The target is a DUF1273 domain-containing protein from Anaeromassilibacillus.

Target sequence: MRAGQKGHYKNCCFMGHRDAPDGLYPLLRKEVERHILQCGVNRFFVGTYGNFDRMAASVLGEIKARYPHIRFYQMLAYPPEQEWMELPPGCERAVYPKKLARVPEKAAIPVLNRMVVDASDYVIAYVYRVSNGAYQTWKYARLREQRGLLCINNLAEF

Starting minibinder: MSRKYRFKGGDNSDEFDAIAFIEIVDEIVDREGITHEEAEEKFIELYENGNIDELYRILERARA

The predicted pose of the binder on its target:
Amino acid sequence: MRAGQKGHYKNCCFMGHRDAPDGLYPLLRKEVERHILQCGVNRFFVGTYGNFDRMAASVLGEIKARYPHIRFYQMLAYPPEQEWMELPPGCERAVYPKKLARVPEKAAIPVLNRMVVDASDYVIAYVYRVSNGAYQTWKYARLREQRGLLCINNLAEF
Amino acid sequence: MSRKYRFKGGDNSDEFDAIAFIEIVDEIVDREGITHEEAEEKFIELYENGNIDELYRILERARA
């Protein structure tokens, strides 16, 4: 970080299978902390779909007590059903991209995920099998990594 | 104490996507030392008043 300047961000997002086990939490926390300390990540985008996303938000809320400069945002593929929504502790806000109202319901999550990957310098992933969800986003992110546009750290093996 | 967020039908405009919205709001927070809520209100005020050029200038600074 340059001295005296705010707003220079390195962004990280998450992608992982919905059934990611709770036991992954300590490894995920270690990898989030490594990205903060070694890669200079200071802004995170987290989804709302599945257990990996839930753990990521929990890790970020915990870690923010030690690294209060980081910011994270909950990215929504669908508008909340209620007027008010609870934010994960430490989350700056939830964001629903208005343009997703114009895409078919089944395409909302993939479109959101691509927007987020396009904005990310780093990806922390938990992908170990072919699927319609996280695997498809991971493949897209891999193409960007091959072009030198981002760096993926996958916590699983195929 | 959990924070609550009142959803008002979208957090960005046709002009600025969700990522640009986040970038603009963060830049306002950083530059002015105000809360995220206050910075969001500032975004909305600028947008509704037609100050689109100012929003683009903020976005350019955020991305520099």
């Amino acid at each position: 970080m340059r001295a005296g300047q705010k707003g220079h961000y390195k962004n990280c997002c998450f992608m992982g299978h919905r059934d990611a086990p709770d036991g992954l939490y300590p490894l995920l926390r270690k990898e989030v902390e490594r990205h903060i300390l070694q890669c200079g990540v200071n802004r995170f985008f987290v989804g709302t779909y599945g257990n990996f996303d839930r753990m990521a938000a929990s890790v970020l809320g915990e870690i923010k007590a030690r690294y209060p400069h980081i910011r994270f945002y909950q990215m929504l593929a669908y508008p909340p059903e209620q007027e008010w929504m609870e934010l994960p502790p430490g989350c700056e806000r939830a964001v629903y991209p208005k343009k997703l109202a114009r895409v078919p319901e089944k395409a909302a999550i993939p479109v959101l995920n691509r927007m987020v990957v396009d904005a990310s310098d780093y990806v922390i992933a938990y992908v170990y099998r072919v699927s319609n969800g996280a695997y498809q986003t991971w493949k897209y992110a891999r193409l960007r990594e091959q072009r030198g546009l981002l760096c993926i750290n996958n916590l699983a093996e195929f | 104490m959990s924070r609550k967020y009142r959803f008002k039908g979208g957090d960005n405009s046709d002009e600025f996507d969700a990522i640009a919205f986040i970038e603009i709001v963060d830049e306002i927070v950083d530059r002015e030392g105000i809360t995220h809520e206050e910075a969001e209100e500032k975004f909305i005020e600028l947008y509704e008043n037609g100050n689109i050029d100012e929003l683009y200038r903020i976005l350019e600074r955020a991305r520099a």

All structures and binding outcomes here are computed predictions, and none has been measured.

## Mutant 1

The binder gets tyrosine in place of Lys4, tryptophan in place of Asp26 and tyrosine in place of Val29. Lys4 touches target Glu86, Asp26 forms salt bridges with target Arg43 and Arg71, and Val29 rests on that same Arg71. Is this an improvement or a regression from the starting design, our reference until something beats it?

Prediction: A large regression. No reliable pose emerges. The lost salt bridges are suspects, but the three changes cannot be separated.

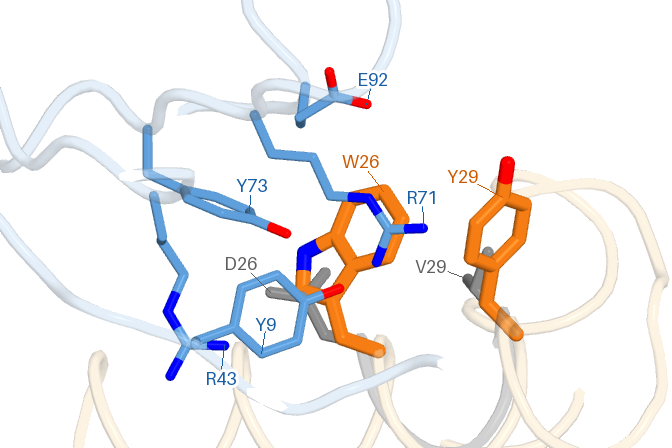
Tryptophan in place of Asp26 and tyrosine in place of Val29 (old gray, new orange), overlaid on the reference pose near target Arg43 and Arg71 (blue). The close-ups each come from a single predicted structure, whose polar contacts are dashed; the text goes by what most predictions agree on, which may be fewer bonds.

## Mutant 2

Binder Asp30 hydrogen-bonds to target Tyr9 and pairs with target Arg71. Would glutamine in place of Asp30 be preferred for engaging the target?

Prediction: No, the reference binds far better. The mutant has no dependable placement. Glutamine can hydrogen-bond but is neutral, so the charge probably matters.

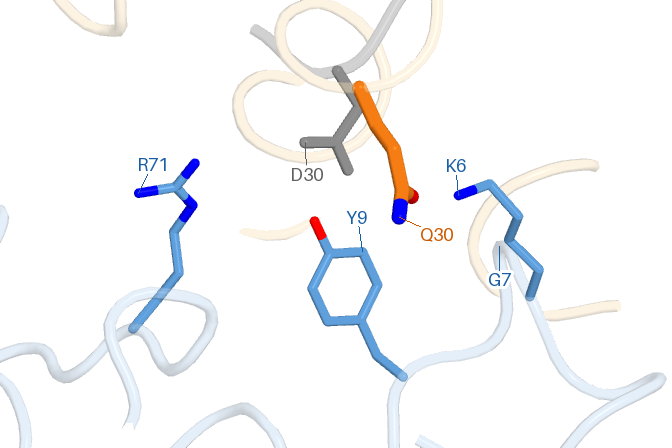
Glutamine in place of Asp30, with target Tyr9 and Arg71.

## Mutant 3

Take phenylalanine in place of Lys4, tyrosine in place of Phe21 and glutamine in place of Asp26. On the target, Lys4 touches Glu86, Phe21 touches Arg93, and Asp26 bridges Arg43 and Arg71. Is binding better or worse?

Prediction: Much worse. The pose becomes uncertain. Neutralizing position 26 may be responsible, though the other changes could contribute.

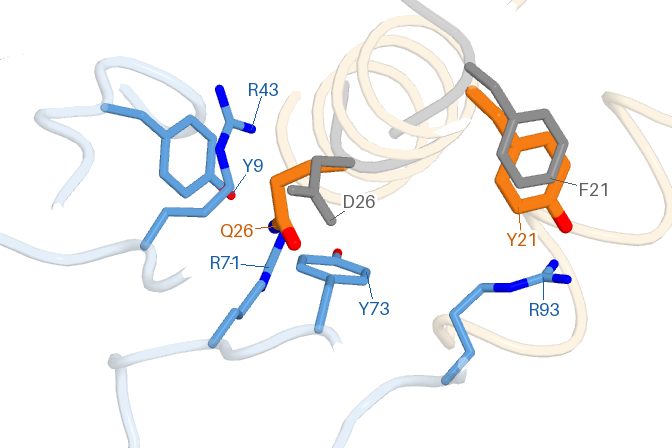
Glutamine in place of Asp26 and tyrosine in place of Phe21, overlaid on the reference pose near target Arg43, Arg71 and Arg93.

## Mutant 4

Now try aspartate in place of Phe7, tryptophan in place of Ile22 and tyrosine in place of Asp30. Phe7 lies against target Pro79, Pro80 and Tyr96; Ile22 nestles among target Phe45, Tyr73, Met75 and Val95; Asp30 pairs with target Arg71. Does the binder attach better?

Prediction: No, it attaches far less well. No clear pose is found. Charge on a nonpolar patch, crowding and a missing salt bridge are all plausible causes.

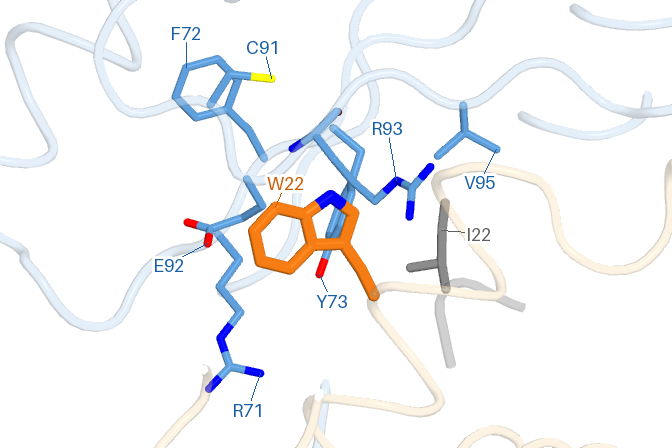
Tryptophan in place of Ile22, overlaid on the reference pose near target Tyr73 and Val95.

## Mutant 5

Binder Arg6 pairs with target Glu83, while Val29 and Asp30 meet target Arg71. Would phenylalanine in place of Arg6, tryptophan in place of Val29 and glutamine in place of Asp30 tighten or loosen the grip?

Prediction: Loosen it. Phe6 touches target Trp84, Trp29 touches target Arg71, and Gln30 bonds to target Tyr9, but the salt bridges at positions 6 and 30 are gone, a likely cost. The contacts do not explain why Gln30 alone fares worse.

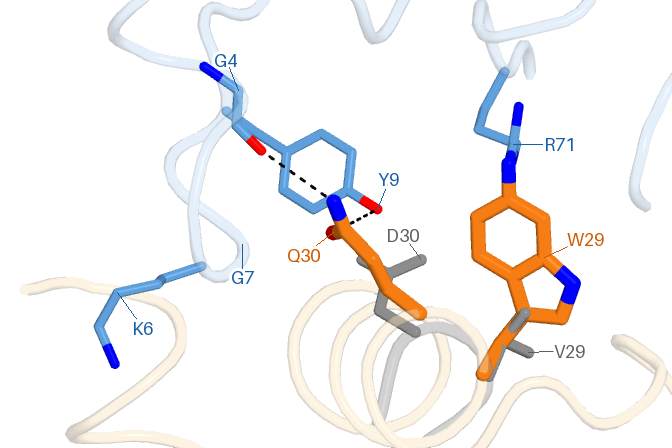
Glutamine in place of Asp30 and tryptophan in place of Val29, with target Tyr9 and Arg71.

## Mutant 6

Asp14, in a binder loop, only grazes target Lys98 and Arg102. Is glutamate in place of Asp14 an improvement or a regression?

Prediction: Neither; it performs on par and is not kept. Glu14 makes no lasting contact, suggesting that this position contributes little here.

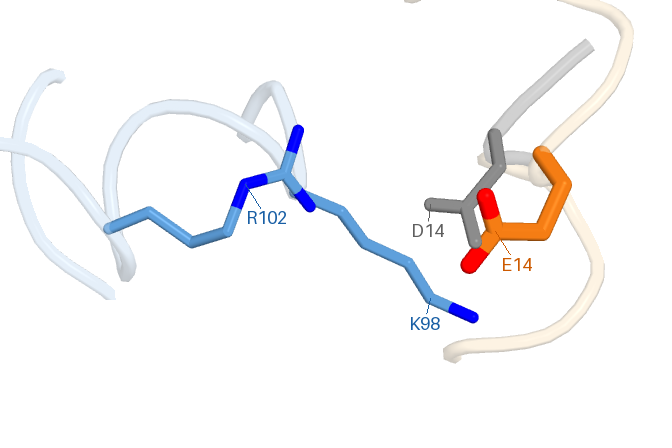
Glutamate in place of Asp14, with target Lys98 and Arg102.

## Mutant 7

From the binder's second helix, Asp26 bridges target Arg43 and Arg71 and hydrogen-bonds to target Tyr73. Would tyrosine in place of Asp26 be preferred?

Prediction: No, the reference binds far better. This change alone leaves no trustworthy pose, probably because a bulky neutral ring cannot satisfy the arginines.

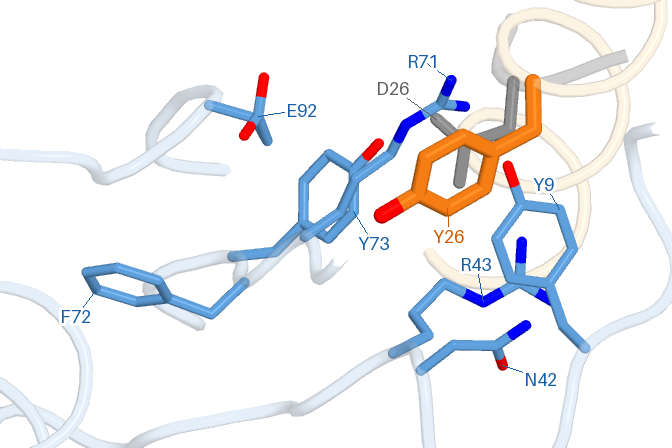
Tyrosine in place of Asp26, overlaid on the reference pose near target Arg43, Arg71 and Tyr73.

## Mutant 8

Consider something smaller between those target arginines: valine in place of Asp26. Does it leave binding better or worse than the reference?

Prediction: Far worse. Again the placement is unresolved. With small and large replacements both failing, the missing carboxylate is the likely common cause.

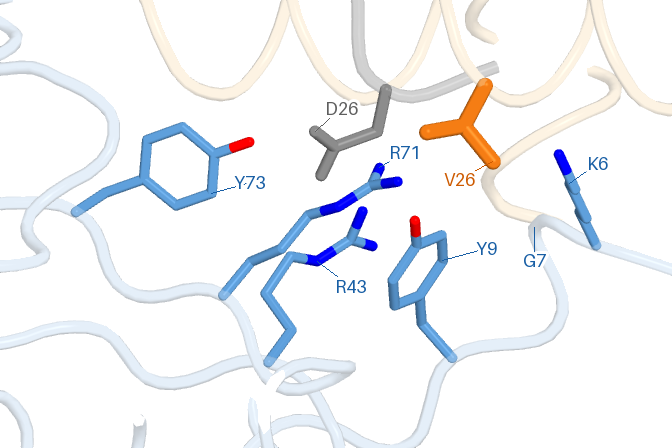
Valine in place of Asp26, overlaid on the reference pose near target Arg43, Arg71 and Tyr73.

## Mutant 9

Combine asparagine in place of Ser2, valine in place of Asp26 and glutamate in place of His36. Ser2 hydrogen-bonds to target Glu86, Asp26 and His36 both bond to target Tyr73, and His36 touches target Glu92. Does the binder attach better?

Prediction: No, much less well. There is no convincing pose. Val26 alone does as much, and its companions offer no rescue.

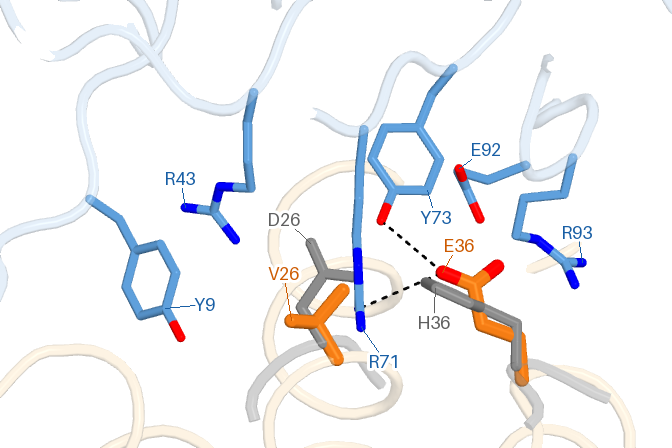
Valine in place of Asp26 and glutamate in place of His36, with target Arg71, Tyr73 and Glu92.

## Mutant 10

Binder Glu27 has no steady partner, Asp30 pairs with target Arg71, and Glu40 with target Arg93. Would alanine in place of Glu27, glutamate in place of Asp30 and histidine in place of Glu40 tighten or loosen the grip?

Prediction: Loosen it. Ala27 stays unengaged, Glu30 keeps its salt bridge, and His40 hydrogen-bonds to target Arg93 without one. The lost charge at 40 may matter, as may the longer side chain at 30.

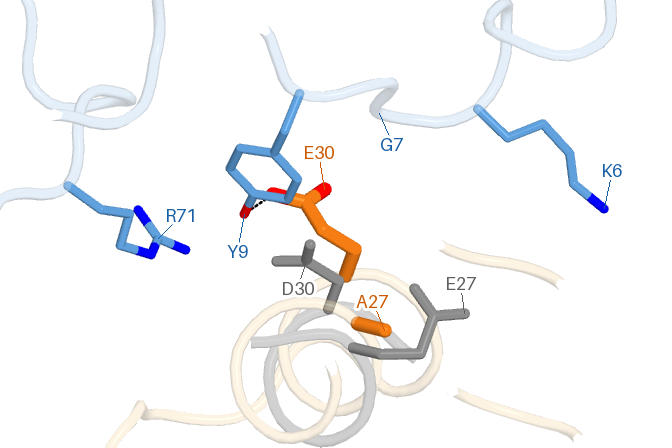
Glutamate in place of Asp30 and alanine in place of Glu27, with target Tyr9 and Arg71.

## Mutant 11

Here we have glutamate in place of Asp11, proline in place of Glu23 and methionine in place of His36. On the target, Asp11 holds Arg93 and the Tyr96 backbone, Glu23 brushes Arg43, and His36 bonds to Tyr73. Improvement or regression?

Prediction: A large regression. Glu11 keeps only the salt bridge, Pro23 touches target Tyr9, and Met36 lies against target Glu92 and Arg93. Proline lacks a backbone hydrogen-bond donor and may distort the second helix, though its effect is not isolated.

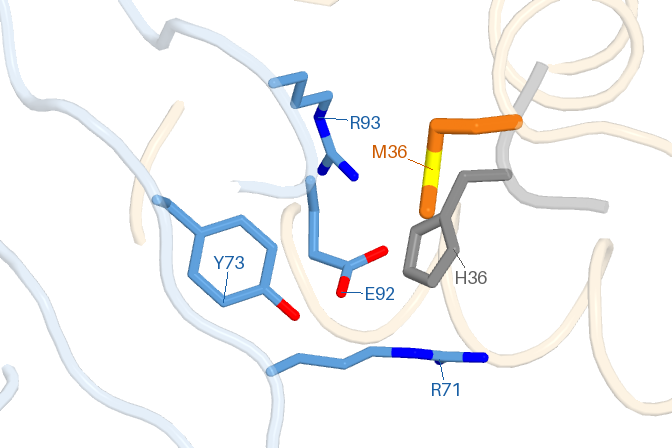
Methionine in place of His36, with target Tyr73, Glu92 and Arg93.

## Mutant 12

Binder Ser2 bonds to target Glu86, Tyr5 rests on target Met85, Leu87 and Arg93, and Ile22 covers the patch around target Phe45. Would methionine in place of Ser2, leucine in place of Tyr5 and lysine in place of Ile22 be preferred?

Prediction: No, the reference binds far better. The mutant cannot be placed reliably. Burying lysine's charge in a nonpolar patch is one likely cost.

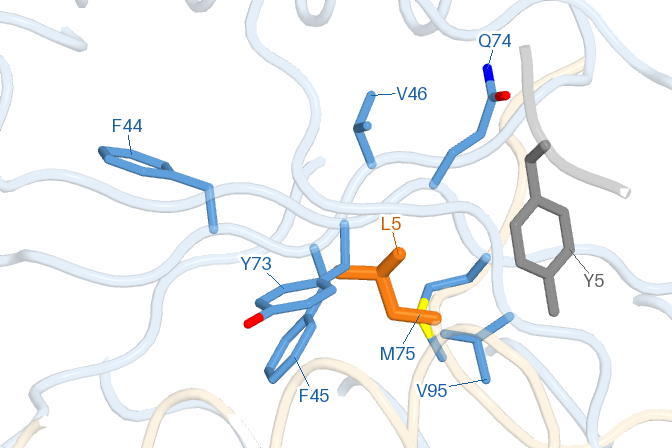
Leucine in place of Tyr5, overlaid on the reference pose, with target Phe45, Tyr73 and Met75.

## Mutant 13

Take threonine in place of Phe7, asparagine in place of Asp11 and serine in place of Asp26. Phe7 covers target Pro79 and Pro80, while both aspartates pair with target arginines. Is binding better or worse?

Prediction: Much worse. No settled pose appears. That fits every other loss of Asp26, so it says little about positions 7 and 11.

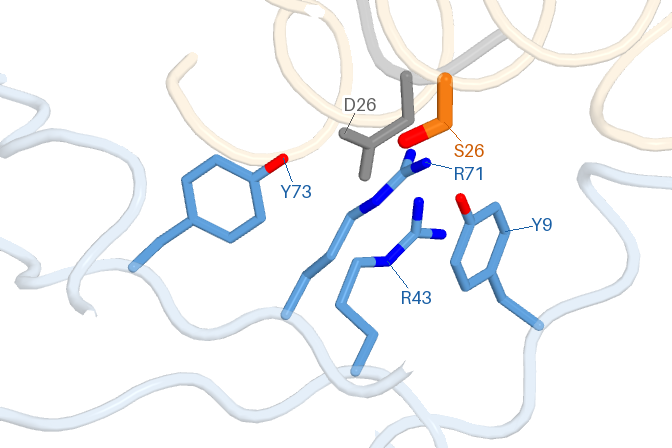
Serine in place of Asp26, overlaid on the reference pose near target Arg43 and Arg71.

## Mutant 14

Now consider leucine in place of Lys8, tyrosine in place of Gly9 and arginine in place of Tyr56. None of the old residues touches the target consistently. Does the binder attach better?

Prediction: Yes, it attaches better, and all three changes enter the reference. Leu8 rests on target Arg93 and makes backbone hydrogen bonds with target Ala94 and Tyr96. Binder Tyr9 lies against target Tyr96 and Lys98, while Arg56 finds no partner. The added contacts plausibly outweigh the lost salt bridge from Asp11 to target Arg93, though no single change can be credited.

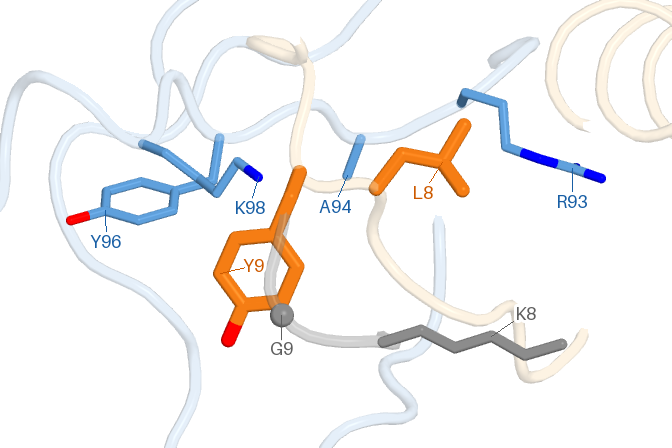
Leucine in place of Lys8 and tyrosine in place of Gly9 near target Arg93 and Tyr96, with the old binder overlaid on the new pose.

## Mutant 15

In the new reference, binder loop residue Asp17 touches target Met115. Would glutamate in place of Asp17 tighten or loosen the grip?

Prediction: Loosen it greatly. Glu17 instead meets target Pro97 and the backbone of target Lys98 and Lys99, while binder Tyr9 loses that Lys98. The loop may rearrange, but the contacts hardly explain so large a drop.

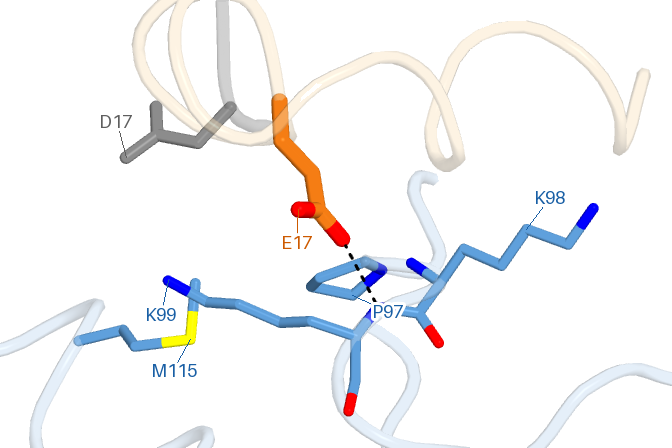
Glutamate in place of Asp17, with target Pro97, Lys98, Lys99 and Met115.

## Mutant 16

Try arginine in place of binder Tyr9, tyrosine in place of Asp11 and methionine in place of His36. These residues currently engage target Tyr96 and Lys98, target Pro97 through Lys99, and target Arg71, Tyr73 and Glu92, respectively. Improvement or regression?

Prediction: Neither; it performs on par, so the reference stays. Arg9 only skims the target, Tyr11 disengages, and Met36 touches target Glu92 and Arg93. Why the lost contacts cost so little is unclear.

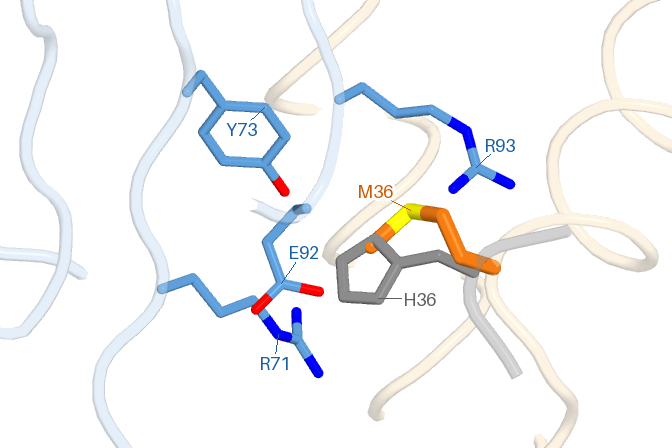
Methionine in place of His36, with target Arg71, Tyr73, Glu92 and Arg93.

## Mutant 17

Binder Asp11 hydrogen-bonds to the backbone of target Lys98 and Lys99. Would glutamate in place of Asp11 be preferred?

Prediction: No; neither binds better, and Asp11 stays. Glu11 merely brushes target Lys98, suggesting that those bonds are dispensable.

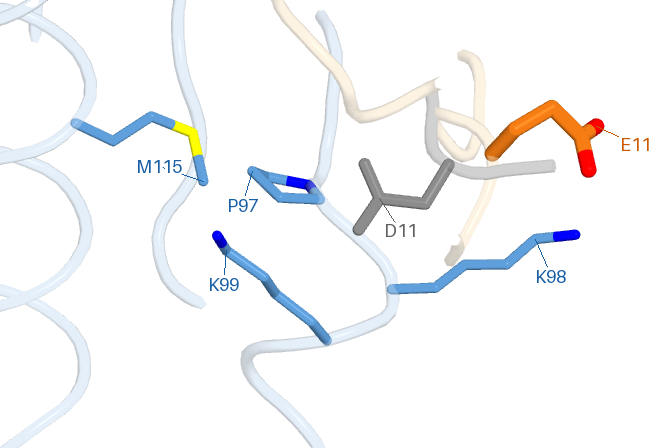
Glutamate in place of Asp11, with target Pro97, Lys98 and Lys99.

## Mutant 18

Lys4, in the binder's first helix, now rests on target Trp84. Does leucine in place of Lys4 leave binding better or worse?

Prediction: Better, and this becomes the reference. Leu4 scarcely reaches target Arg93, but the pose shifts. Binder Ser2 and Tyr5 gain target Glu83, and Phe7's backbone bonds to target Lys98, while backbone bonds to target Met85 and Leu87 disappear. The benefit is probably indirect, arising from this repositioning.

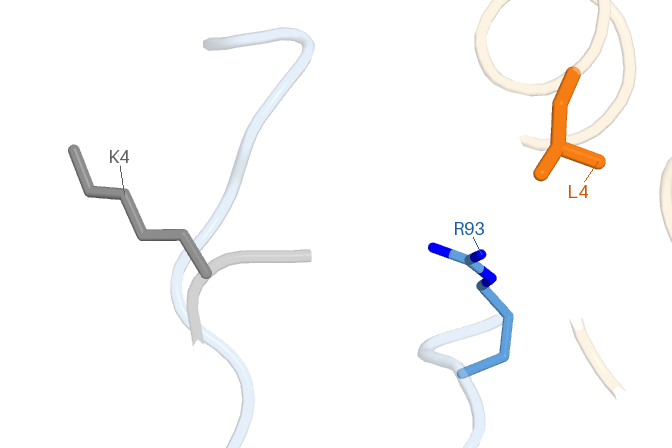
Leucine in place of Lys4 near target Arg93, with the old binder overlaid on the new pose.

## What the target wants

Mutant 18 is the best design, predicted to bind far better than the start. It carries leucine in place of both Lys4 and Lys8, tyrosine in place of Gly9 and arginine in place of Tyr56.

Final sequence: MSRLYRFLYGDNSDEFDAIAFIEIVDEIVDREGITHEEAEEKFIELYENGNIDELRRILERARA

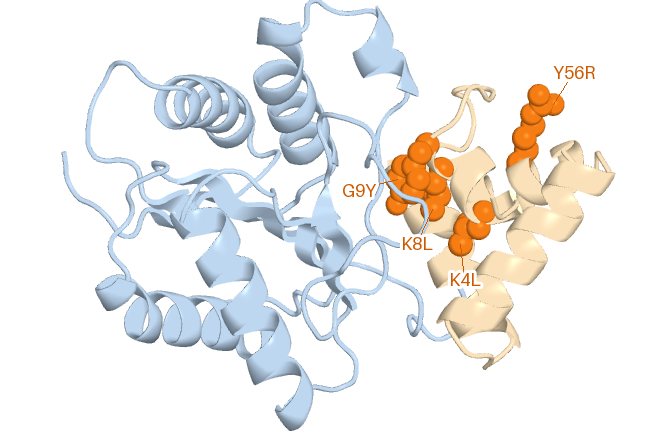
The final complex, target pale blue and binder pale orange, with side chains that differ from the start as orange spheres.

The predictions favor short acidic side chains on the binder's second helix: Asp26 between target Arg43 and Arg71, and Asp30 beside target Tyr9 and Arg71. Nearby, nonpolar Ile19 and Ile22 cover the patch around target Phe45, and Glu40 pairs with target Arg93, though none of these three is tested alone.

Toward the binder's N-terminus, they favor leucine at 4, with leucine at 8 against target Arg93 and tyrosine at 9 against target Pro80, Ala94 and Tyr96. Positions 11 and 14 each tolerate glutamate as a single change.

They argue against removing the charge at binder position 26 or 30 and against lengthening Asp17. Less certainly, they disfavor bulk or charge at 22 and proline within the second helix.